Designing a nanobody against a Thiomonas DUF721 domain-containing protein

The target is a DUF721 domain-containing protein from Thiomonas.

Target sequence: MRAINSHARNDRFSLLLHREAAGAVARDEALLVRAEAILRSWKQSNGINACRDWDEWLSLIARGPSVVVQVMVSEDEYATRLRQSSPFSVLVPPRKRWALLKEAKHEQGAA

Starting nanobody, numbered sequentially along the chain: QVQLQESGGGLVQAGGSLRLSCAASGSIKNAILAGWYRQAPGKQRELVAAITISGYKVYANSVKGRFTISRDNAANTVYLQMNSLKPEDTAVYYCNVLMLLSPRGVEDYWGQGTQVTVSS

The predicted pose of the binder on its target:
């Protein structure tokens, strides 16, 4: 039970982070260049142990910002899984990340 | 603690060329992204060109074919070769270096900017 509740809280936090990042991408598509650089650095550092979801993110980035934003904010299982490996959470400023974490914890307690 | 210093800006006639340099006070060999942004008066800062740690290059559509980004990690320097300059390229050009400090954190370093003015 606690693992299930922890995953729901983490998924909610991840969604809130990606809503913030999606707004940033919509305002400045250059954020995708930074996301791509992070993904490629992670792949290089991990070699054959690299996460396959990183290649999926690179594929989405290559298709353009609209596709990326759609996945970032989607509530389906595919998007929820991809957000666990996302470069975009790293690009959200720390102060904003902490505020969104507190929001996700408050919502969990209310639910 | 990396400081970035741009140089090579100035006044040039349309059709001319300039080469911008961005010297870093420390190593940039591990910078996952280095790039040039520009900001014209009354406009938002925009990406001009970026180059990844592996050498992959990205350009704004407005500068493709005219500008070339490169990096020299041994010299801790990023370059922007600007050819066939147009009046609409007039802006302050800023150097940027992105460092990945941990899986959860990045740090940006920015130069103070250099003015490029292209007269008709």
């Amino acid at each position: 039970m606690r693992a299930i509740n922890s995953h729901a809280r983490n998924d909610r936090f991840s969604l809130l982070l990606h809503r913030e990042a999606a707004g940033a991408v919509a305002r400045d598509e250059a954020l995708l260049v930074r996301a791509e650089a992070i993904l490629r650095s992670w792949k290089q550092s991990n070699g054959i142990n690299a996460c396959r979801d990183w290649d999926e993110w690179l594929s989405l980035i290559a298709r353009g910002p609209s596709v990326v934003v759609q996945v970032m904010v989607s509530e389906d299982e595919y998007a929820t899984r991809l957000r666990q490996s996302s470069p975009f959470s790293v690009l959200v400023p720390p102060r904003k990340r902490w505020a969104l974490l507190k929001e996700a914890k408050h919502e969990q307690g209310a639910a | 603690q990396v400081q970035l210093q741009e140089s090579g800006g100035g006044l040039v006639q349309a059709g001319g060329s300039l080469r911008l340099s961005c010297a870093a006070s420390g190593s940039i060999k591990n910078a996952i992204l280095a790039g040039w942004y520009r900001q014209a008066p009354g406009k938002q800062r925009e990406l001009v060109a970026a180059i990844t740690i592996s050498g992959y290059k990205v350009y704004a559509n407005s500068v493709k074919g005219r500008f070339t980004i490169s990096r020299d990690n041994a010299a801790n320097t990023v370059y922007l070769q600007m050819n066939s300059l147009k009046p609409e390229d007039t802006a302050v050009y800023y150097c940027n270096v992105l460092m990945l400090l941990s899986p959860r954190g990045v740090e940006d370093y920015w130069g103070q900017g250099t003015q490029v003015t292209v007269s008709s």

All structures here are computed rather than measured, so read every effect on binding as a prediction.

Is predicted binding gained or reduced with V106->S, which replaces a CDR3 valine resting against target V90? It is reduced, and the starting design remains the reference. The serine hydrogen-bonds to the backbone of V90, and binder Y37 picks up a hydrogen bond to target R34, but these apparently fail to repay the loss of nonpolar packing.

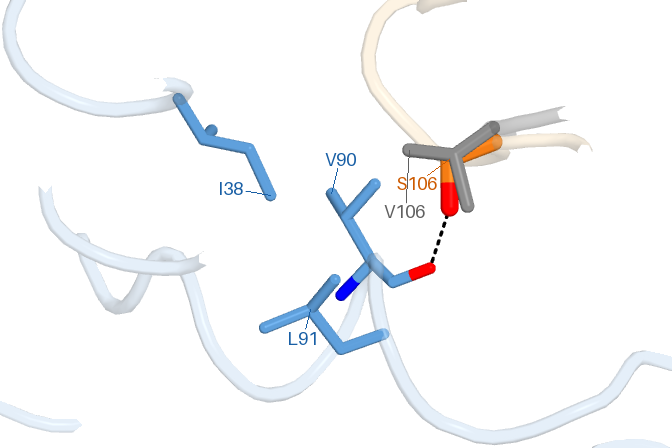
V106->S near target I38, V90 and L91, with the old side chain gray, the new one orange and target residues blue. Dashes in these pictures mark polar contacts in a single prediction; the description keeps to bonds found in a majority of the models.

In CDR3, L98 lies against target R34, L100 grazes S41, W42 and V90, and R104 makes a backbone hydrogen bond to R97. Does L98->G/L100->S/R104->W retain, exceed or fall short of the reference's predicted binding? It falls far short, with no reliable binding pose. Stripping away two leucines may remove too much nonpolar surface, though the tryptophan could also be responsible.

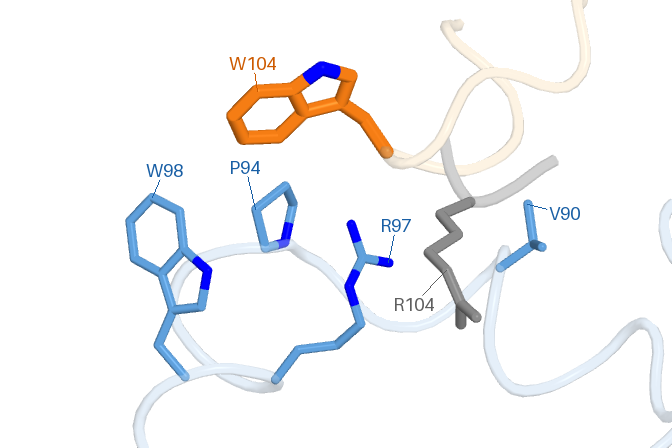
R104->W, overlaid on the earlier design's pose, with target V90, P94, R97 and W98.

Y56->K/N96->I/D108->F changes a CDR2 tyrosine that skims target E36, along with two CDR3 residues that hold target R34, N96 by a hydrogen bond and D108 by a salt bridge. Which is predicted to bind more tightly, this variant or the reference? The reference, by far; the variant cannot be placed with confidence. Leaving the charged arginine without these polar partners is a plausible cause, although the edits are not separated.

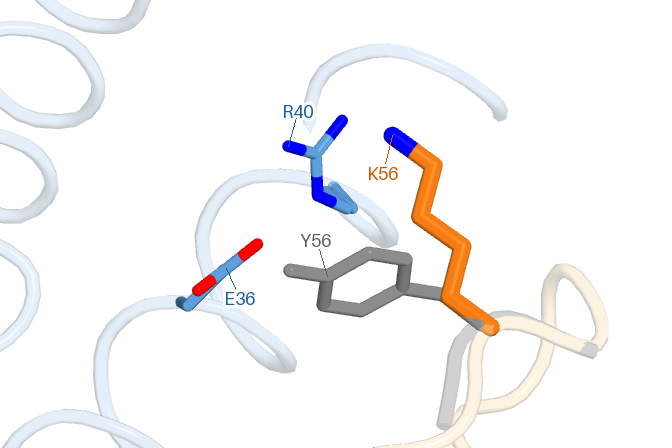
Y56->K, overlaid on the earlier design's pose, with target E36 and R40.

In CDR1, I32 sits against target A37, I38 and S41, while L33 covers V33, R34 and A37. Does I32->L/L33->Q/D108->S, which also changes the salt-bridge partner of target R34, lose predicted affinity? Yes, a great deal, and no dependable pose emerges. Reshaped packing, a polar amide on a largely nonpolar patch and a missing negative charge could each contribute.

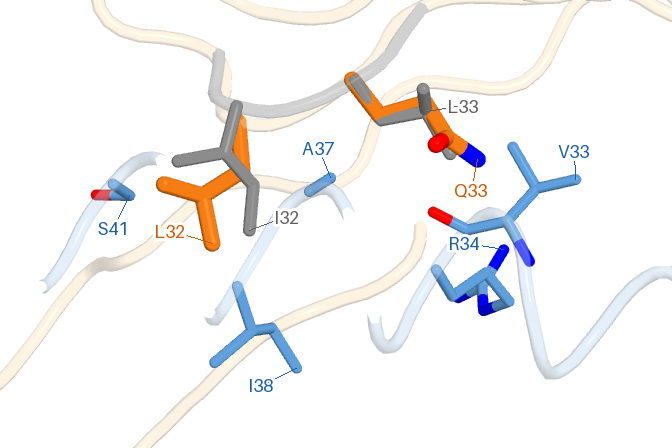
L33->Q and I32->L, overlaid on the earlier design's pose, with target V33, R34, A37, I38 and S41.

If L33->E/R104->N replaced the leucine over target V33, R34 and A37 and the arginine whose backbone bonds to R97, would predicted binding suffer? Yes, severely, leaving the pose uncertain. Glutamate might seem a match for R34, but burying its charge beside valine and alanine would be costly. That is a likely explanation, though the asparagine is not ruled out.

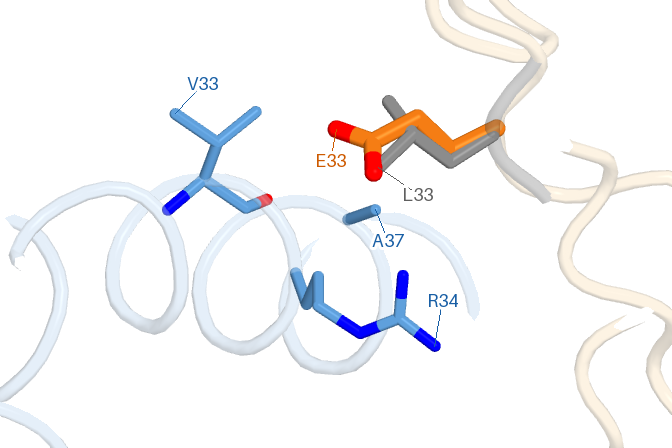
L33->E, overlaid on the earlier design's pose, with target V33, R34 and A37.

Binder L100 makes only light contact with target S41, W42 and V90. True or false: L100->W would cost the binder some predicted binding? True, and the loss is large, with no trustworthy pose. Light contact need not mean spare room, and the broad, rigid indole may simply not fit.

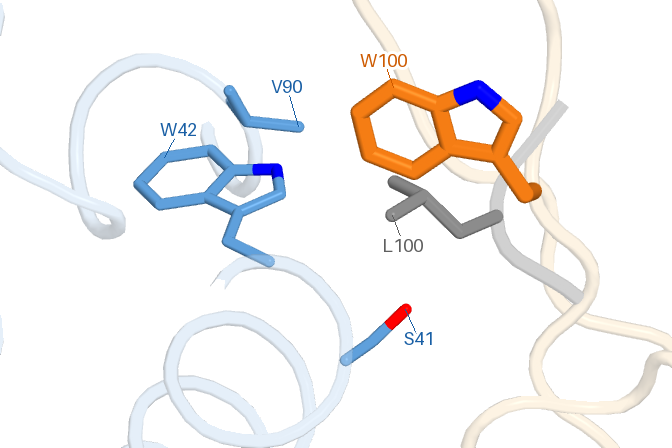
L100->W with target S41, W42 and V90.

Is predicted binding gained or reduced with I32->V/L98->H, which alters the isoleucine against target A37, I38 and S41 and the leucine against R34? It is sharply reduced, and the variant finds no convincing placement. Valine is one carbon smaller and histidine is more polar than leucine, so either edit could weaken the packing on this target helix.

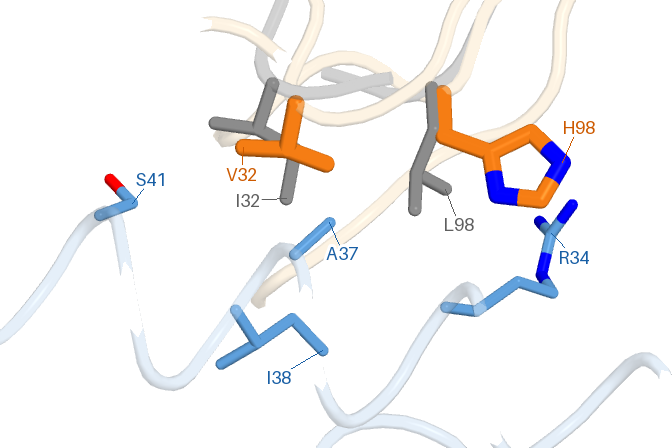
I32->V and L98->H, overlaid on the earlier design's pose, with target R34, A37, I38 and S41.

A50->I/Y56->D/L100->V changes three marginal contacts: A50 with target V33, Y56 with E36, and L100 with S41, W42 and V90. Does it retain, exceed or fall short of the reference's predicted binding? It falls short. The pose shifts, bringing I50 onto target V33 as binder L47 leaves it, and binder L98 and V106 onto I38. D56 has no lasting contact, and V100 only brushes S41. The new packing may not offset the displacement, and aspartate is probably a poor neighbor for E36.

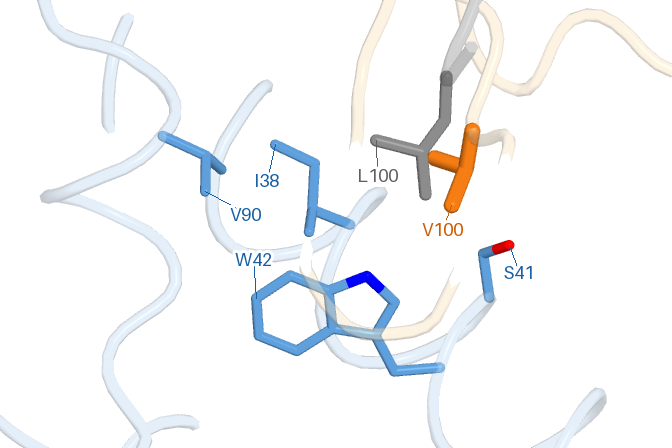
L100->V with target I38, S41, W42 and V90.

G105->Y replaces a CDR3 glycine that just reaches target V90. Which is predicted to bind more tightly, the variant or the reference? The variant, which becomes the new reference. The tyrosine itself still only grazes V90, but binder P103 gains a backbone hydrogen bond to target W42, and V106 now rests on I38. The benefit may be indirect: replacing flexible glycine could settle the loop into a better shape.

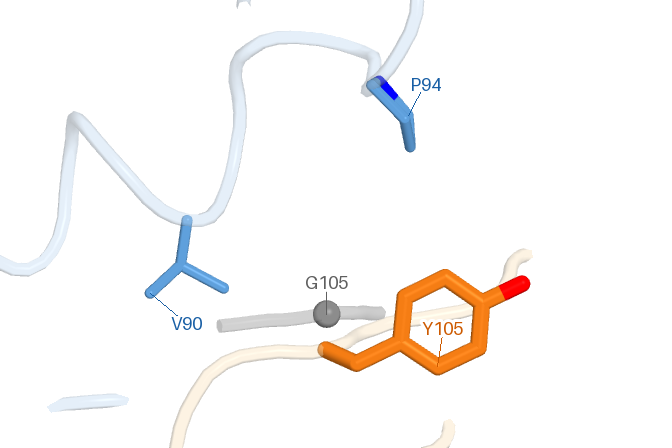
G105->Y with target V90 and P94.

Y56 and Y105 lightly touch target E36 and V90, respectively. Does Y56->F/Y105->P lose predicted affinity? Yes, heavily. F56 still skims E36 and P105 meets target P94, but the hydrogen bond from binder P103 to W42 disappears. Proline restricts the backbone and may bend the loop unfavorably, though the missing hydroxyl at position 56 could also matter.

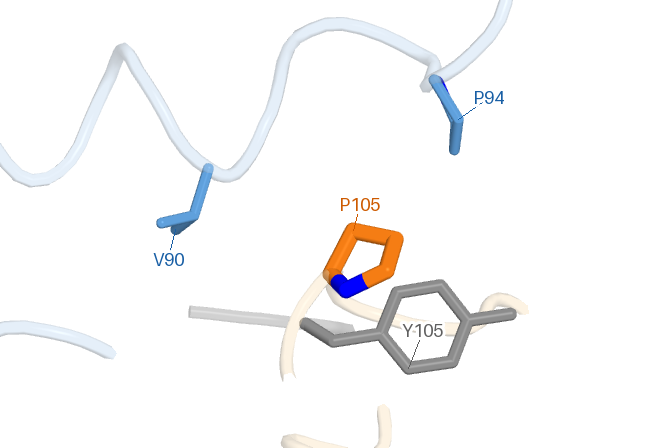
Y105->P with target V90 and P94.

If L33->Y replaced the CDR1 leucine lying across target V33, R34 and A37, would predicted binding suffer? Yes, greatly. Tyrosine touches the same three residues, so the contacts alone do not explain the drop. This spot may favor a compact, nonpolar side chain over a long ring with a polar tip.

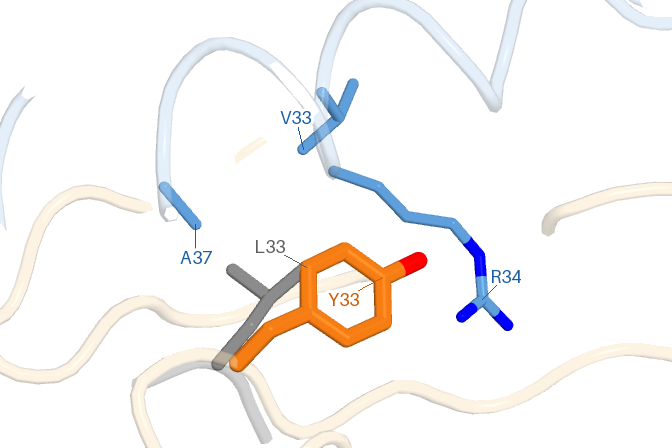
L33->Y with target V33, R34 and A37.

Y56 remains at the fringe of target E36, and L98 lies against R34. True or false: Y56->K/L98->F would cost the binder some predicted binding? False; it gains, and both edits enter the reference. K56 forms a salt bridge with E36, despite the like charge of target R40 nearby, while F98 spreads across R34, I38 and L91. Either change could help, and the credit cannot be divided. Y56->K also appeared in a much poorer variant, which shows how little a combination says about any one member.

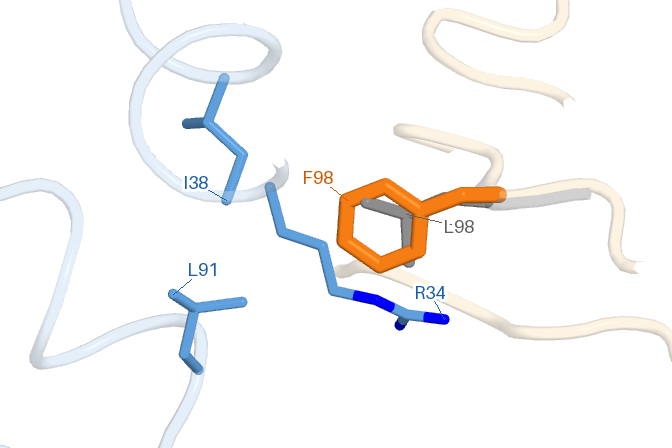
L98->F with target R34, I38 and L91.

In the current reference, binder R104 leans on target V90. Is predicted binding gained or reduced with R104->D? Neither; it is about the same, and the reference keeps its arginine. D104 makes a backbone hydrogen bond to target R97, as R104 did in the starting design. A backbone bond needs no particular side chain, which may be why reversing the charge matters so little.

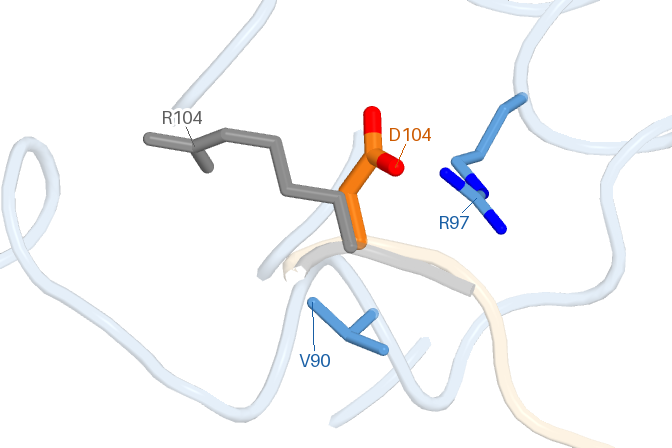
R104->D with target V90 and R97.

Binder I32 now sits against target A37 and I38. Does I32->V alone retain, exceed or fall short of the reference's predicted binding? It falls short. Valine touches A37 and S41 but no longer I38. Binder V106 also loses I38, and a hydrogen bond that the reference makes from binder Y37 to target R34 is gone. Isoleucine's extra carbon seems to help seat the surrounding interface.

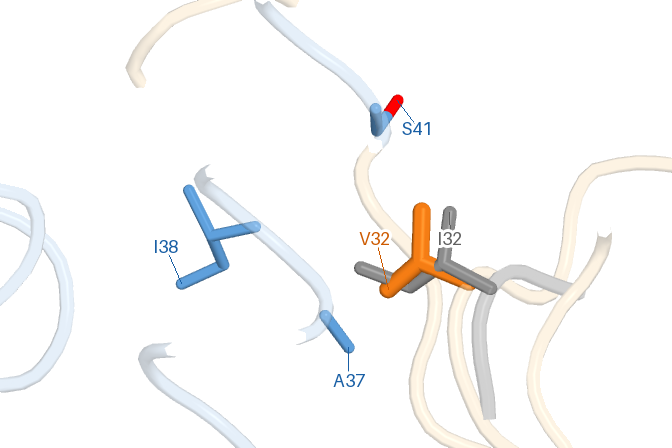
I32->V with target A37, I38 and S41.

F98->I replaces the ring that spans target R34, I38 and L91. Which is predicted to bind more tightly, the variant or the reference? The reference, by a wide margin. Isoleucine keeps only the contact with R34. Being nonpolar is apparently not enough here, and phenylalanine's reach and flat shape probably matter.

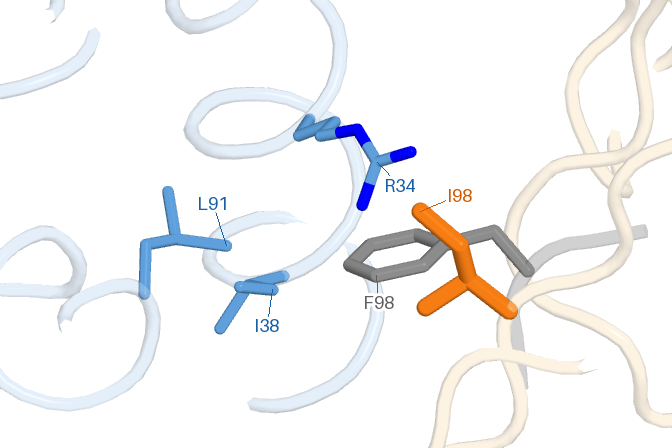
F98->I with target R34, I38 and L91.

Binder A34 in CDR1 and I53 in CDR2 have no persistent contact with the target, while R104 leans on V90. Does A34->M/I53->N/R104->D lose predicted affinity? No, it gains, and all three edits are carried forward. M34 and N53 still make no lasting target contact, and D104 again bonds through the backbone to R97. Since R104->D alone changed little, the other edits or the combination may act by shaping the loops, but the contacts do not explain the gain.

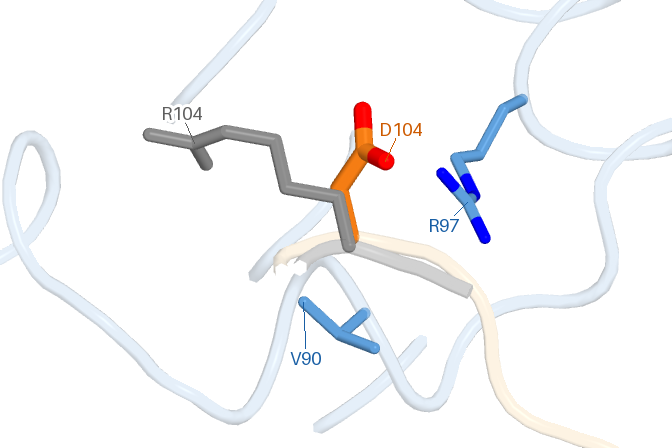
R104->D with target V90 and R97.

This variant is the best overall, combining A34->M/I53->N/Y56->K/L98->F/R104->D/G105->Y. It is predicted to bind far better than the starting design, with a confidently modeled interface.

Final sequence: QVQLQESGGGLVQAGGSLRLSCAASGSIKNAILMGWYRQAPGKQRELVAAITNSGKKVYANSVKGRFTISRDNAANTVYLQMNSLKPEDTAVYYCNVFMLLSPDYVEDYWGQGTQVTVSS

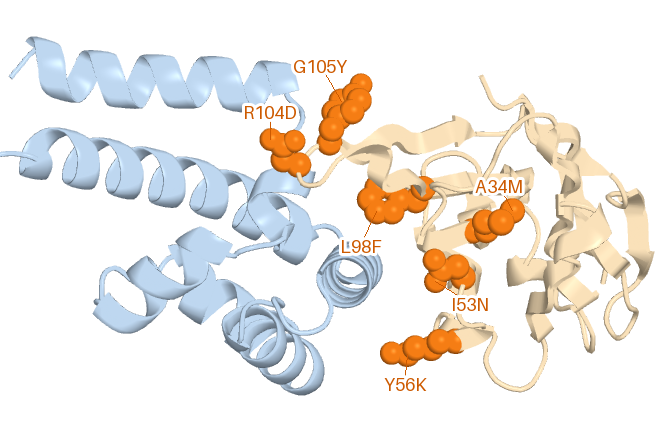
The final complex, with the target pale blue, the binder pale orange and side chains that differ from the start as orange spheres.

The predictions favor a binder that covers the helical surface from target A30 to W42 with well-fitted nonpolar side chains. Isoleucine suits binder position 32, against A37 and I38, and leucine suits 33, over V33, R34 and A37. Phenylalanine at 98 covers R34 and I38, and valine at 106 bridges I38 and V90. Binder L47 and V58 add packing on target A30 and V33.

Polar partners complete the modeled interface. Target R34 takes hydrogen bonds from binder Y37 and N96 and a salt bridge from D108, while target E36 pairs with lysine at 56. In CDR3, backbone hydrogen bonds link P103 to target W42 and D104 to R97. Position 104 accepts arginine or aspartate, and tyrosine is favored over glycine at 105, where it finally rests on target P94.

The clearest things to avoid, judging by single edits, are valine at 32, tyrosine at 33, isoleucine at 98, tryptophan at 100 and serine at 106. On the weaker evidence of combined edits, the predictions also discourage polar residues at 33, proline at 105 and removing the polar partners of target R34.